# A helical minibinder against sarcosine oxidase subunit gamma

The starting design is a 63-residue minibinder that lays two helices against the gamma subunit of sarcosine oxidase from Alphaproteobacteria. All structures and outcomes here are computed predictions, not measurements.

Target sequence: MAKKHNLPLRGVNSDGASVQVNEVEVGYLVQLAGWGNFADAADKALRSQSLSIPTDYRAPVSRGMMTVWRIAPDRVLVRSDSKLEFASTNDLVALDLSQARVCLTLDGPGTAGLLSRVIALDFDELLFPIGTFVQTSLHHVGVLVERQRRDQLTVIIPTTWARSLTDYLISHLALAV

Starting design: SREERLEAVLRAEVLEDIDEIEGYGDEDDDEEKEEILERFANLLEDYAEEFGEDMVRRAYYGP

Structure prediction before any mutation:
Amino acid sequence: MAKKHNLPLRGVNSDGASVQVNEVEVGYLVQLAGWGNFADAADKALRSQSLSIPTDYRAPVSRGMMTVWRIAPDRVLVRSDSKLEFASTNDLVALDLSQARVCLTLDGPGTAGLLSRVIALDFDELLFPIGTFVQTSLHHVGVLVERQRRDQLTVIIPTTWARSLTDYLISHLALAV
Amino acid sequence: SREERLEAVLRAEVLEDIDEIEGYGDEDDDEEKEEILERFANLLEDYAEEFGEDMVRRAYYGP
């Protein structure tokens, strides 16, 4: 991976369908993690932000500019464009991940095709509906992928691997002129 | 304690990166590996600023 790529970047799949790759600010990101009565504790903490704990591991709860993903029985990720404040409890802790994640958007008719070549999932909209997410592996790194629109997906990537994975994704595209 | 709970969560985050870095093979680009290590080091510094160097050291080295 000697090539460096500046974002935003527009490329095409082998079938000519275009994809624009862009990095966007993650904003504020916090993991709530716990044990014992995590679900109740997290729901109580989230209520202070007018949110609730998701009951689905494939669909977030959203309100305004805030999103909650349930990533494990005892963990949620909370994203916001404003600073997050959560009530302290004995059953959960908060870890600020705002500097630990990078957010990429992939936009264009080639997006599902690109992702299907690098992630072992079916990106057909019937199997990956708009407004749902998955936790999966991209080049052996755990990522969160969410479908925002038919041709727009968001990939949340650990900061450690963000450059490496971005360049990997771009390596599967021919650069547009 | 709450501090111990935070340390365990931070450790889980740090271990995911450590495990992937340790699995990085000989065929990988040296420039790419250096970039990965630099970003990881910067992240550890950010955690140390937020949580203190002792907690980060325990998360990194483990038992």
């Amino acid at each position: 991976m000697a090539k460096k790529h500046n974002l935003p970047l527009r490329g095409v799949n082998s079938d000519g369908a275009s994809v624009q790759v862009n990095e966007v600010e993650v904003g504020y990101l916090v993991q709530l993690a716990g044990w014992g009565n995590f679900a109740d504790a997290a729901d109580k903490a989230l209520r202070s932000q007018s949110l609730s704990i998701p009951t689905d591991y494939r669909a977030p709860v959203s309100r305004g500019m805030m999103t909650v993903w349930r990533i494990a029985p005892d963990r949620v990720l909370v994203r916001s464009d404003s600073k997050l404040e959560f009530a302290s409890t004995n059953d959960l802790v908060a870890l600020d991940l705002s500097q630990a994640r990078v957010c990429l958007t992939l936009d264009g008719p080639g997006t599902a095709g690109l992702l299907s070549r690098v992630i072992a999932l079916d990106f057909d909209e019937l199997l990956f509906p708009i407004g749902t997410f998955v936790q999966t592996s991209l080049h052996h790194v755990g990522v969160l992928v969410e479908r925002q629109r038919r041709d727009q997906l968001t990939v949340i990537i650990p900061t450690t691997w963000a450059r490496s994975l971005t360049d990997y994704l771009i390596s599967h595209l021919a650069l547009a002129v | 304690s709450r501090e111990e709970r935070l340390e365990a969560v931070l450790r889980a985050e740090v271990l995911e990166d450590i495990d992937e870095i340790e699995g990085y093979g000989d065929e990988d680009d040296d420039e790419e590996k250096e970039e990965i290590l630099e970003r990881f080091a910067n992240l550890l510094e950010d955690y140390a600023e937020e949580f203190g160097e002792d907690m980060v050291r325990r998360a990194y080295y483990g038992p």

The binder's first helix runs along a target strand, with Leu6 against the target's Val93, and Val9 against its Ala33 and Leu95. Further along, Glu13 forms a salt bridge with target Arg101, and Asp17 hydrogen-bonds to target Thr160 and Trp161. Binder residues Glu20, Ile21 and Tyr24 gather around that tryptophan, joined by Ile36 from the second helix, which runs back to place Phe51 on target Leu95.

Each variant is made from the reference, the best design so far, and compared with it. All substitutions are in the binder.

## 1. Arg2

Changing arginine 2 to proline scores far below the starting design. Arg2, at the beginning of the first helix, lies against target Ser88 and hydrogen-bonds to it. Proline cannot supply that bond, but the variant has no reliable predicted placement, so the cause is uncertain.

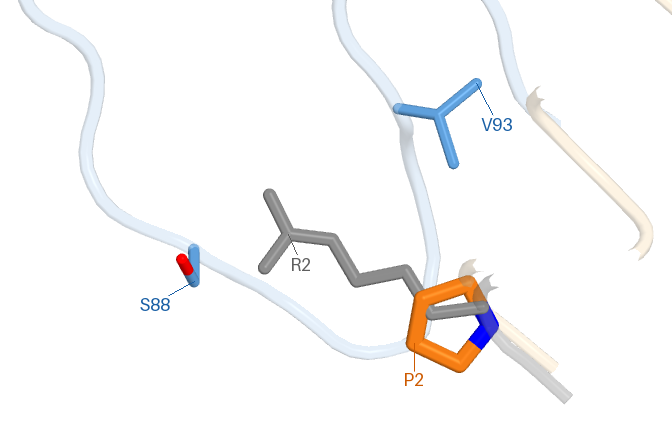
Arginine 2 to proline, overlaid on the earlier pose, with the old side chain gray, the new one orange, and target Ser88 and Val93 blue. Dashes in these pictures mark polar contacts in a single prediction; the text goes by what most predictions agree on, which may be fewer bonds.

## 2. Phe51

With phenylalanine 51 to tyrosine, the variant scores far above the reference. The ring, on the second helix, still rests on target Leu95, and the residue gains a hydrogen bond to the backbone of target Asp96. The added hydroxyl probably anchors an existing hydrophobic contact. Tyr51 is carried forward.

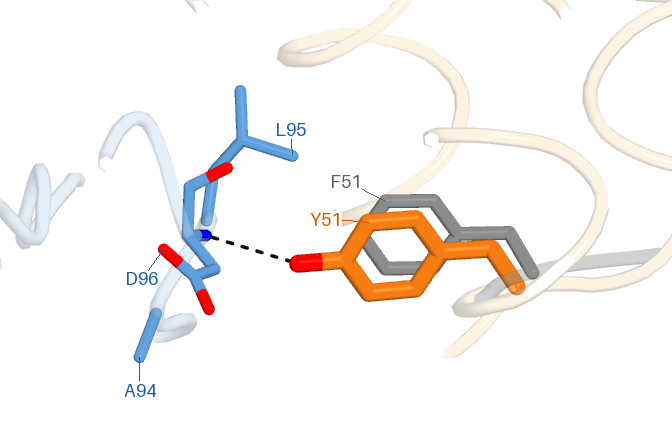
Phenylalanine 51 to tyrosine, beside target Ala94, Leu95 and Asp96.

## 3. Leu10 and Glu31

Leucine 10 to lysine, paired with glutamate 31 to proline, scores far below the reference. Leu10 covers target Leu95, while Glu31 only grazes target Met1 and Lys4. The variant cannot be placed with confidence. A charge on a hydrophobic patch and a proline in the second helix are both plausible causes.

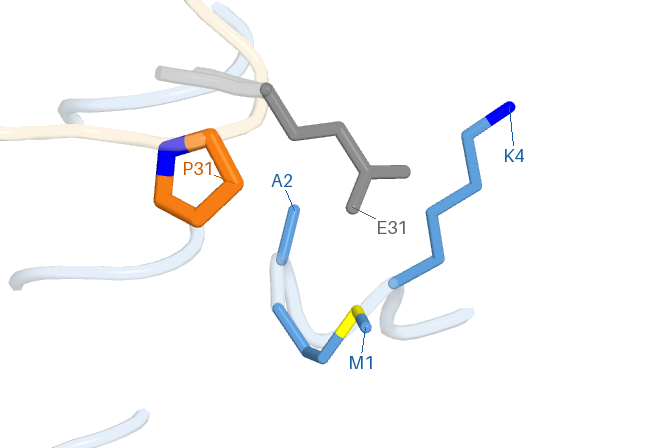
Glutamate 31 to proline, near target Met1, Ala2 and Lys4.

## 4. Leu6 and Leu43

This variant combines leucine 6 to proline with leucine 43 to tyrosine and scores far below the reference. Leu6 normally meets target Val93 and Leu95, and Leu43 meets target Ala100. No dependable arrangement emerges afterwards. Proline may disrupt the first helix, or tyrosine may be too bulky for its site.

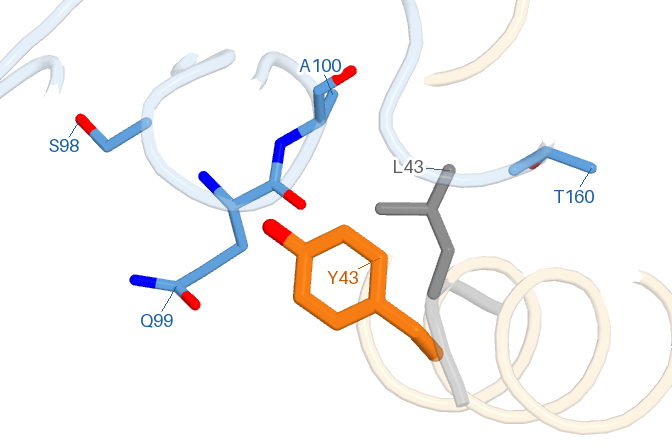
Leucine 43 to tyrosine, overlaid on the earlier pose, with target Ser98, Gln99, Ala100 and Thr160.

## 5. Val9 and Glu31

Together, valine 9 to leucine and glutamate 31 to arginine score far below the reference. Val9 fits against target Ala33 and Leu95, where a longer side chain might crowd the interface. Arginine at 31 could also bring positive charge near target Lys4. The variant's placement is too uncertain to show either effect.

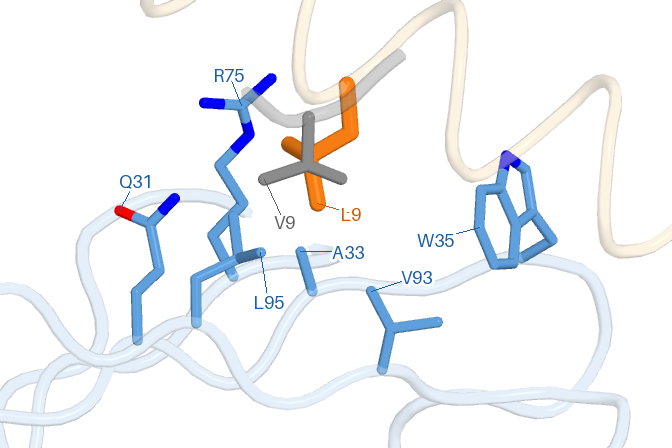
Valine 9 to leucine, among target Ala33, Trp35, Val93 and Leu95.

## 6. Leu10

On its own, leucine 10 to histidine scores far below the reference. Leu10 lies on target Leu95, whereas the histidine variant finds no convincing position on the target. Histidine is more polar and differently shaped, so this site probably needs an aliphatic side chain, a reading that also fits the lysine in variant 3.

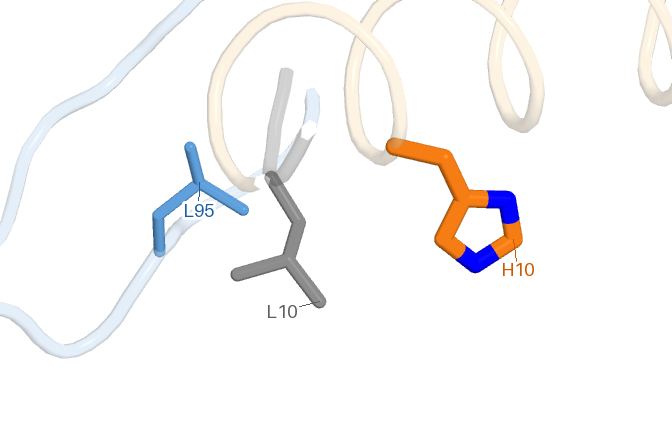
Leucine 10 to histidine, next to target Leu95.

## 7. Glu20

Changing glutamate 20 to leucine scores above the reference. Glutamate at this first-helix position contacts target Trp161; leucine keeps that contact and also reaches target Val141. A nonpolar side chain probably suits these hydrophobic neighbors better than a carboxylate, which is costly to shield from water. Leu20 joins Tyr51 in the reference.

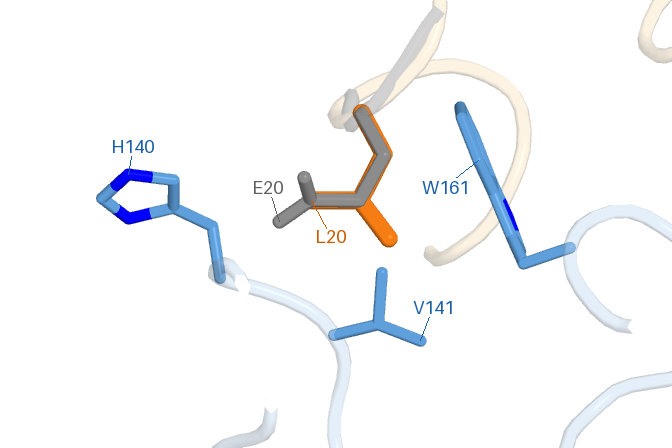
Glutamate 20 to leucine, with target His140, Val141 and Trp161.

## 8. Leu20 and Ile21

Leucine 20 to isoleucine plus isoleucine 21 to arginine scores far below the reference. Both positions keep their partners: target Val141 and Trp161 for 20, and Trp161 for 21. Elsewhere, Asp17 stops packing against target Thr160 and Glu35 loses a salt bridge to target Lys4, though Tyr24 gains a hydrogen bond to target Ser164. Altered branching or a partly buried charge could be responsible.

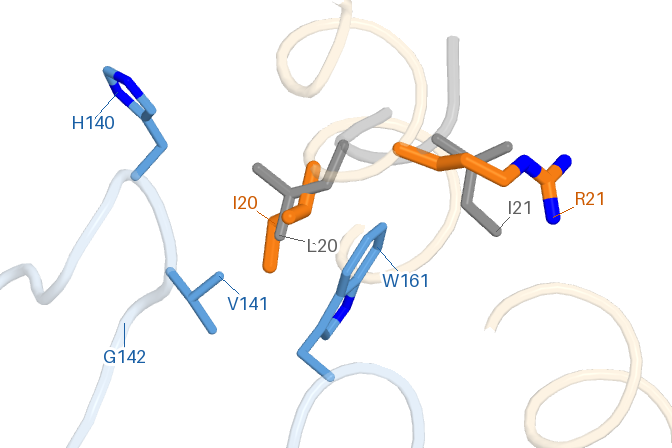
Leucine 20 to isoleucine and isoleucine 21 to arginine, with target His140, Val141, Gly142 and Trp161.

## 9. Asp46

Aspartate 46 to glutamate scores about level with the reference. Either acid leans from the second helix onto target Gln99, so the extra methylene seems to offer nothing new. The reference keeps Asp46.

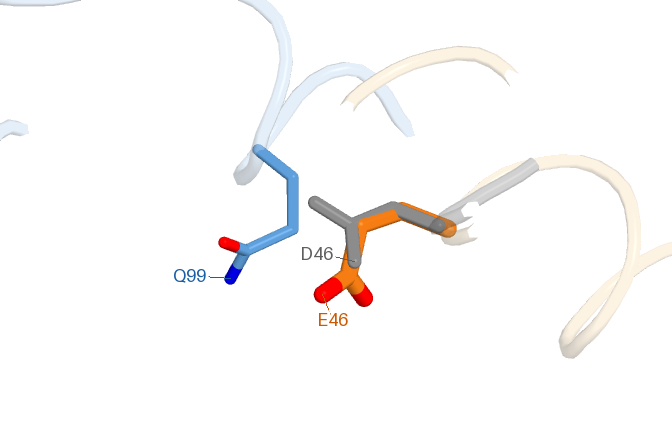
Aspartate 46 to glutamate, beside target Gln99.

## 10. Asp28 and Glu50

With aspartate 28 to tyrosine and glutamate 50 to arginine, the variant scores above the reference. Asp28, in the loop between the helices, has no steady partner, but tyrosine reaches target Trp161 and Ser164. At position 50, a like-charge approach to target Asp96 becomes a salt bridge.

Nearby, Leu20 and Tyr24 gain contact with target His140, while Tyr24 leaves target Trp161 and Glu32 stops packing against target Ser164. The new aromatic contact, the change of charge or both may explain the gain. Both substitutions are carried forward.

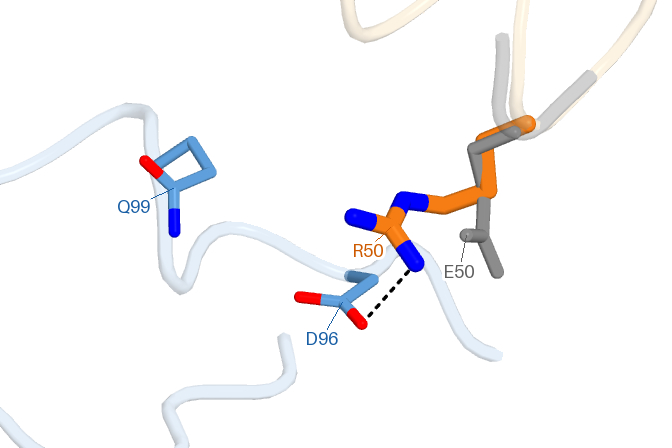
Glutamate 50 to arginine, with target Asp96 and Gln99.

## 11. Ile18 and Leu20

Combining isoleucine 18 to phenylalanine with leucine 20 to alanine scores far below the reference. Ile18 has no lasting target contact, and phenylalanine only brushes target Trp161. Ala20 still meets that tryptophan but loses target His140 and Val141. Contacts also change along the first helix, where Asp17 loses its hydrogen bond to target Thr160. Reduced packing at 20 is a plausible cause, though it is not isolated.

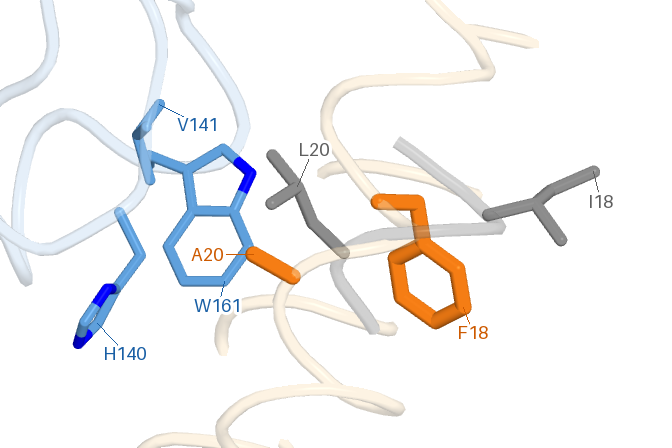
Leucine 20 to alanine and isoleucine 18 to phenylalanine, with target His140, Val141 and Trp161.

## 12. Leu6 and Glu16

Leucine 6 to methionine and glutamate 16 to phenylalanine together score about the same as the reference. Met6 keeps target Leu95 but loses Val93. Glu16 hardly reaches target Gly142, whereas phenylalanine lies against target Val141 and Pro158; meanwhile, Leu20 loses target His140. Gains and losses may cancel, and neither substitution is kept.

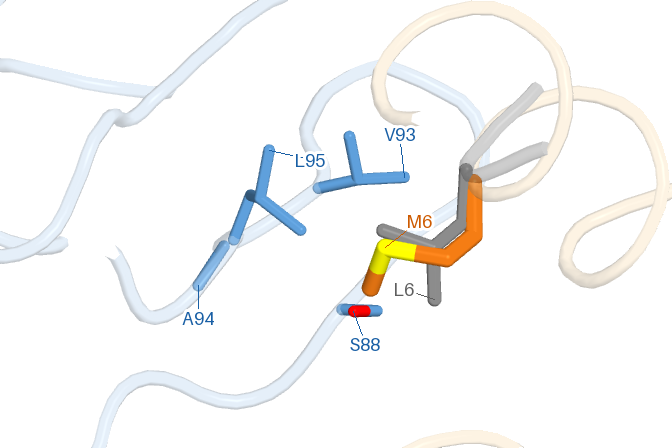
Leucine 6 to methionine, near target Ser88, Val93, Ala94 and Leu95.

## 13. Glu31 and Tyr47

The variant carrying glutamate 31 to aspartate and tyrosine 47 to phenylalanine scores far below the reference. Neither acid at 31 has a steady partner. Tyr47 skims target Asp96, Leu97 and Ala100, while Phe47 settles on target Leu95. The binder shifts, parting Leu6 from target Leu95 and Arg2 from target Ser88. Two conservative substitutions thus appear able to rearrange the interface, although their separate roles are unknown.

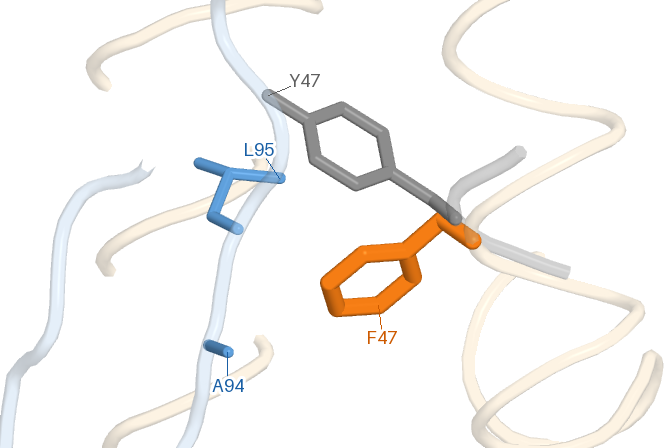
Tyrosine 47 to phenylalanine, with the old binder overlaid on the new pose beside target Ala94 and Leu95.

## 14. Arg5

Changing arginine 5 to histidine scores below the reference. Both side chains rest on target Trp35, but only arginine hydrogen-bonds to the backbone of target Asn90, probably because histidine lacks the reach. Further along the helix, Glu13 gains contacts while Asp17 loses its hold on target Thr160, so the effect may not be purely local.

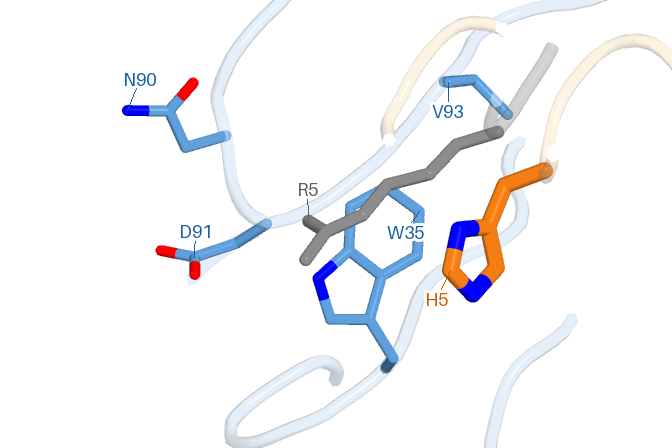
Arginine 5 to histidine, with target Trp35, Asn90, Asp91 and Val93.

## 15. Arg2 and Leu6

Arginine 2 to glutamine, with leucine 6 to isoleucine, scores roughly on a par with the reference. Arg2 lies against target Ser88 and Thr89; glutamine stays on the serine and hydrogen-bonds to the threonine's backbone. Ile6 retains target Val93 but not Leu95. A positive charge at 2 appears dispensable in this pairing. The reference is unchanged.

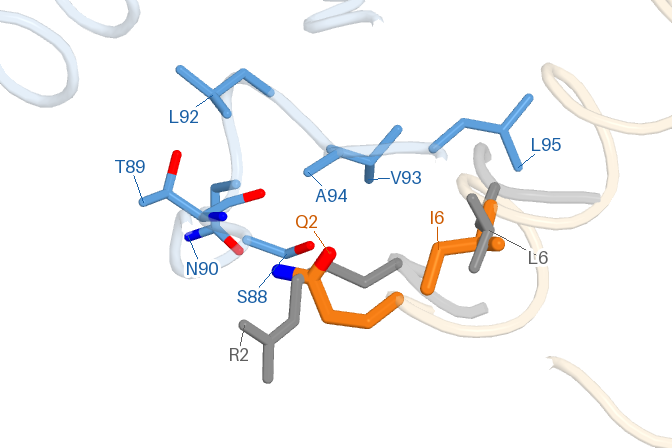
Arginine 2 to glutamine and leucine 6 to isoleucine, with target Ser88, Thr89, Val93 and Leu95.

## 16. Arg2

With arginine 2 to glutamate, the design scores below the reference. Packing against target Ser88 and Thr89 gives way to glancing contact with target Thr89, Asn90 and Val93. Asp17 also loses its hydrogen bonds to target Thr160 and Trp161, though its backbone gains one to the tryptophan. An acid seems to seat this end of the helix less well than arginine or glutamine.

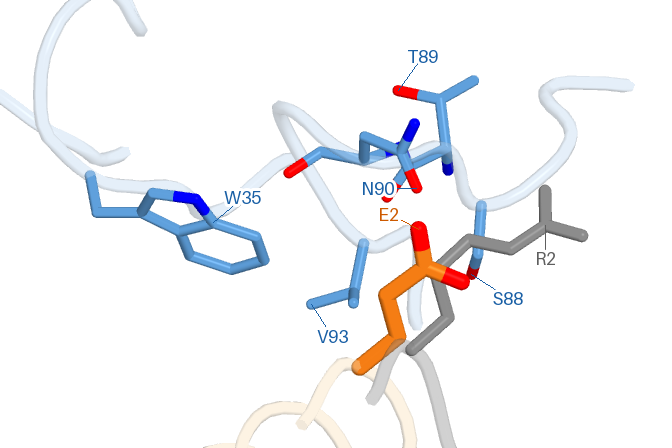
Arginine 2 to glutamate, near target Ser88, Thr89, Asn90 and Val93.

## 17. Arg2 and Leu20

Pairing arginine 2 to lysine with leucine 20 to tyrosine scores far below the reference. Position 2 moves from target Ser88 and Thr89 to Asn90 and Val93, while Tyr20 keeps leucine's partners. Arg5 trades its bond to target Asn90 for target Gly34 and Asp74, Val9 leaves target Ala33, and Asp17 loses its hydrogen bond to target Thr160. Either substitution might be nudging the first helix.

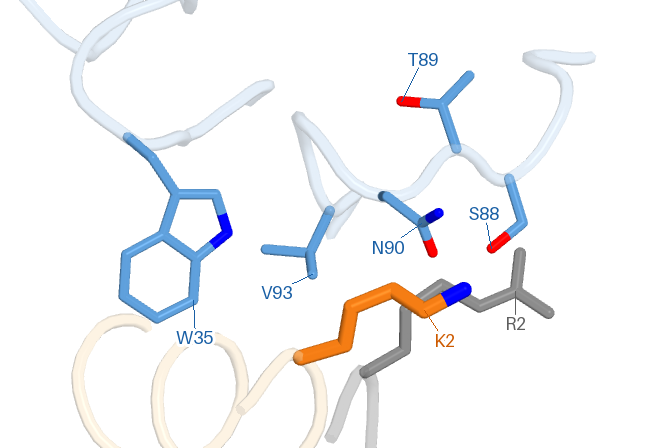
Arginine 2 to lysine, near target Ser88, Thr89, Asn90 and Val93.

## 18. Arg50

Arginine 50 to proline scores about even with the reference and is not kept. The salt bridge to target Asp96 disappears and proline has no steady partner, although Tyr47 gains contact with target Leu97. The bridge therefore seems dispensable, and the gain in variant 10 may owe more to Tyr28 or to removing Glu50.

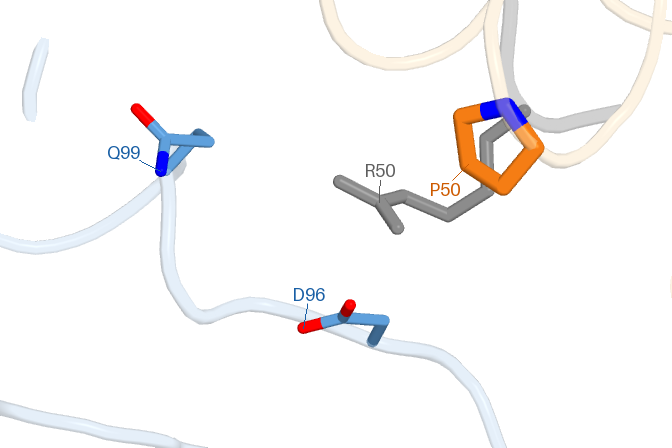
Arginine 50 to proline, with target Asp96 and Gln99.

## 19. Ile36 and Arg50

Isoleucine 36 to serine, combined with arginine 50 to valine, scores below the reference. Ser36 still touches target Trp161 and adds a hydrogen bond to the backbone of target Thr160, while Val50 loses target Asp96. Leu20 also leaves target His140, and Arg39 loses its bond to the backbone of target Thr159. Since position 50 tolerates proline, reduced hydrophobic bulk at 36 is a plausible cause, but it is not tested alone.

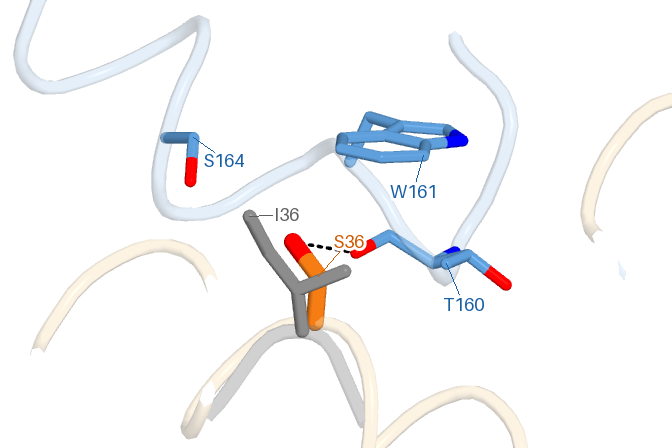
Isoleucine 36 to serine, beside target Thr160, Trp161 and Ser164.

## The best design

Variant 10 is the best overall, scoring far above the start with a confidently predicted interface. It carries glutamate 20 to leucine, aspartate 28 to tyrosine, glutamate 50 to arginine and phenylalanine 51 to tyrosine.

Final sequence: SREERLEAVLRAEVLEDIDLIEGYGDEYDDEEKEEILERFANLLEDYAERYGEDMVRRAYYGP

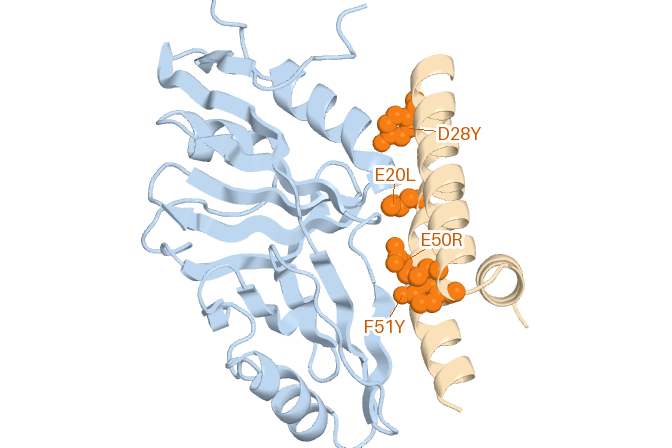
The whole final complex, with the target pale blue, the binder pale orange and side chains that differ from the start as orange spheres.

## What this target wants from a binder

The predictions favor covering two hydrophobic patches. Around target Val93 and Leu95, they favor aliphatic side chains at binder positions 6, 9 and 10, and a tyrosine at 51 that can also hydrogen-bond to the target backbone. Around target Val141 and Trp161, they favor leucine at binder position 20. The binder's Ile21, Tyr28 and Ile36 complete that cover, although their support comes only from paired substitutions.

Polar contacts frame these patches in the best model: Arg5 reaches the backbone of target Asn90, Glu13 pairs with target Arg101, and Asp17 bonds to target Thr160 and Trp161. Binder position 2 appears to suit arginine or glutamine, 46 accepts either acid, and 50 need not form a salt bridge.

The predictions disfavor proline or glutamate at binder position 2 and histidine at 5 or 10. Paired substitutions also suggest caution with proline at 6 or 31, extra bulk at 9 or 43, reshaping Leu20, polar residues at 21 or 36, and removing the hydroxyl of Tyr47.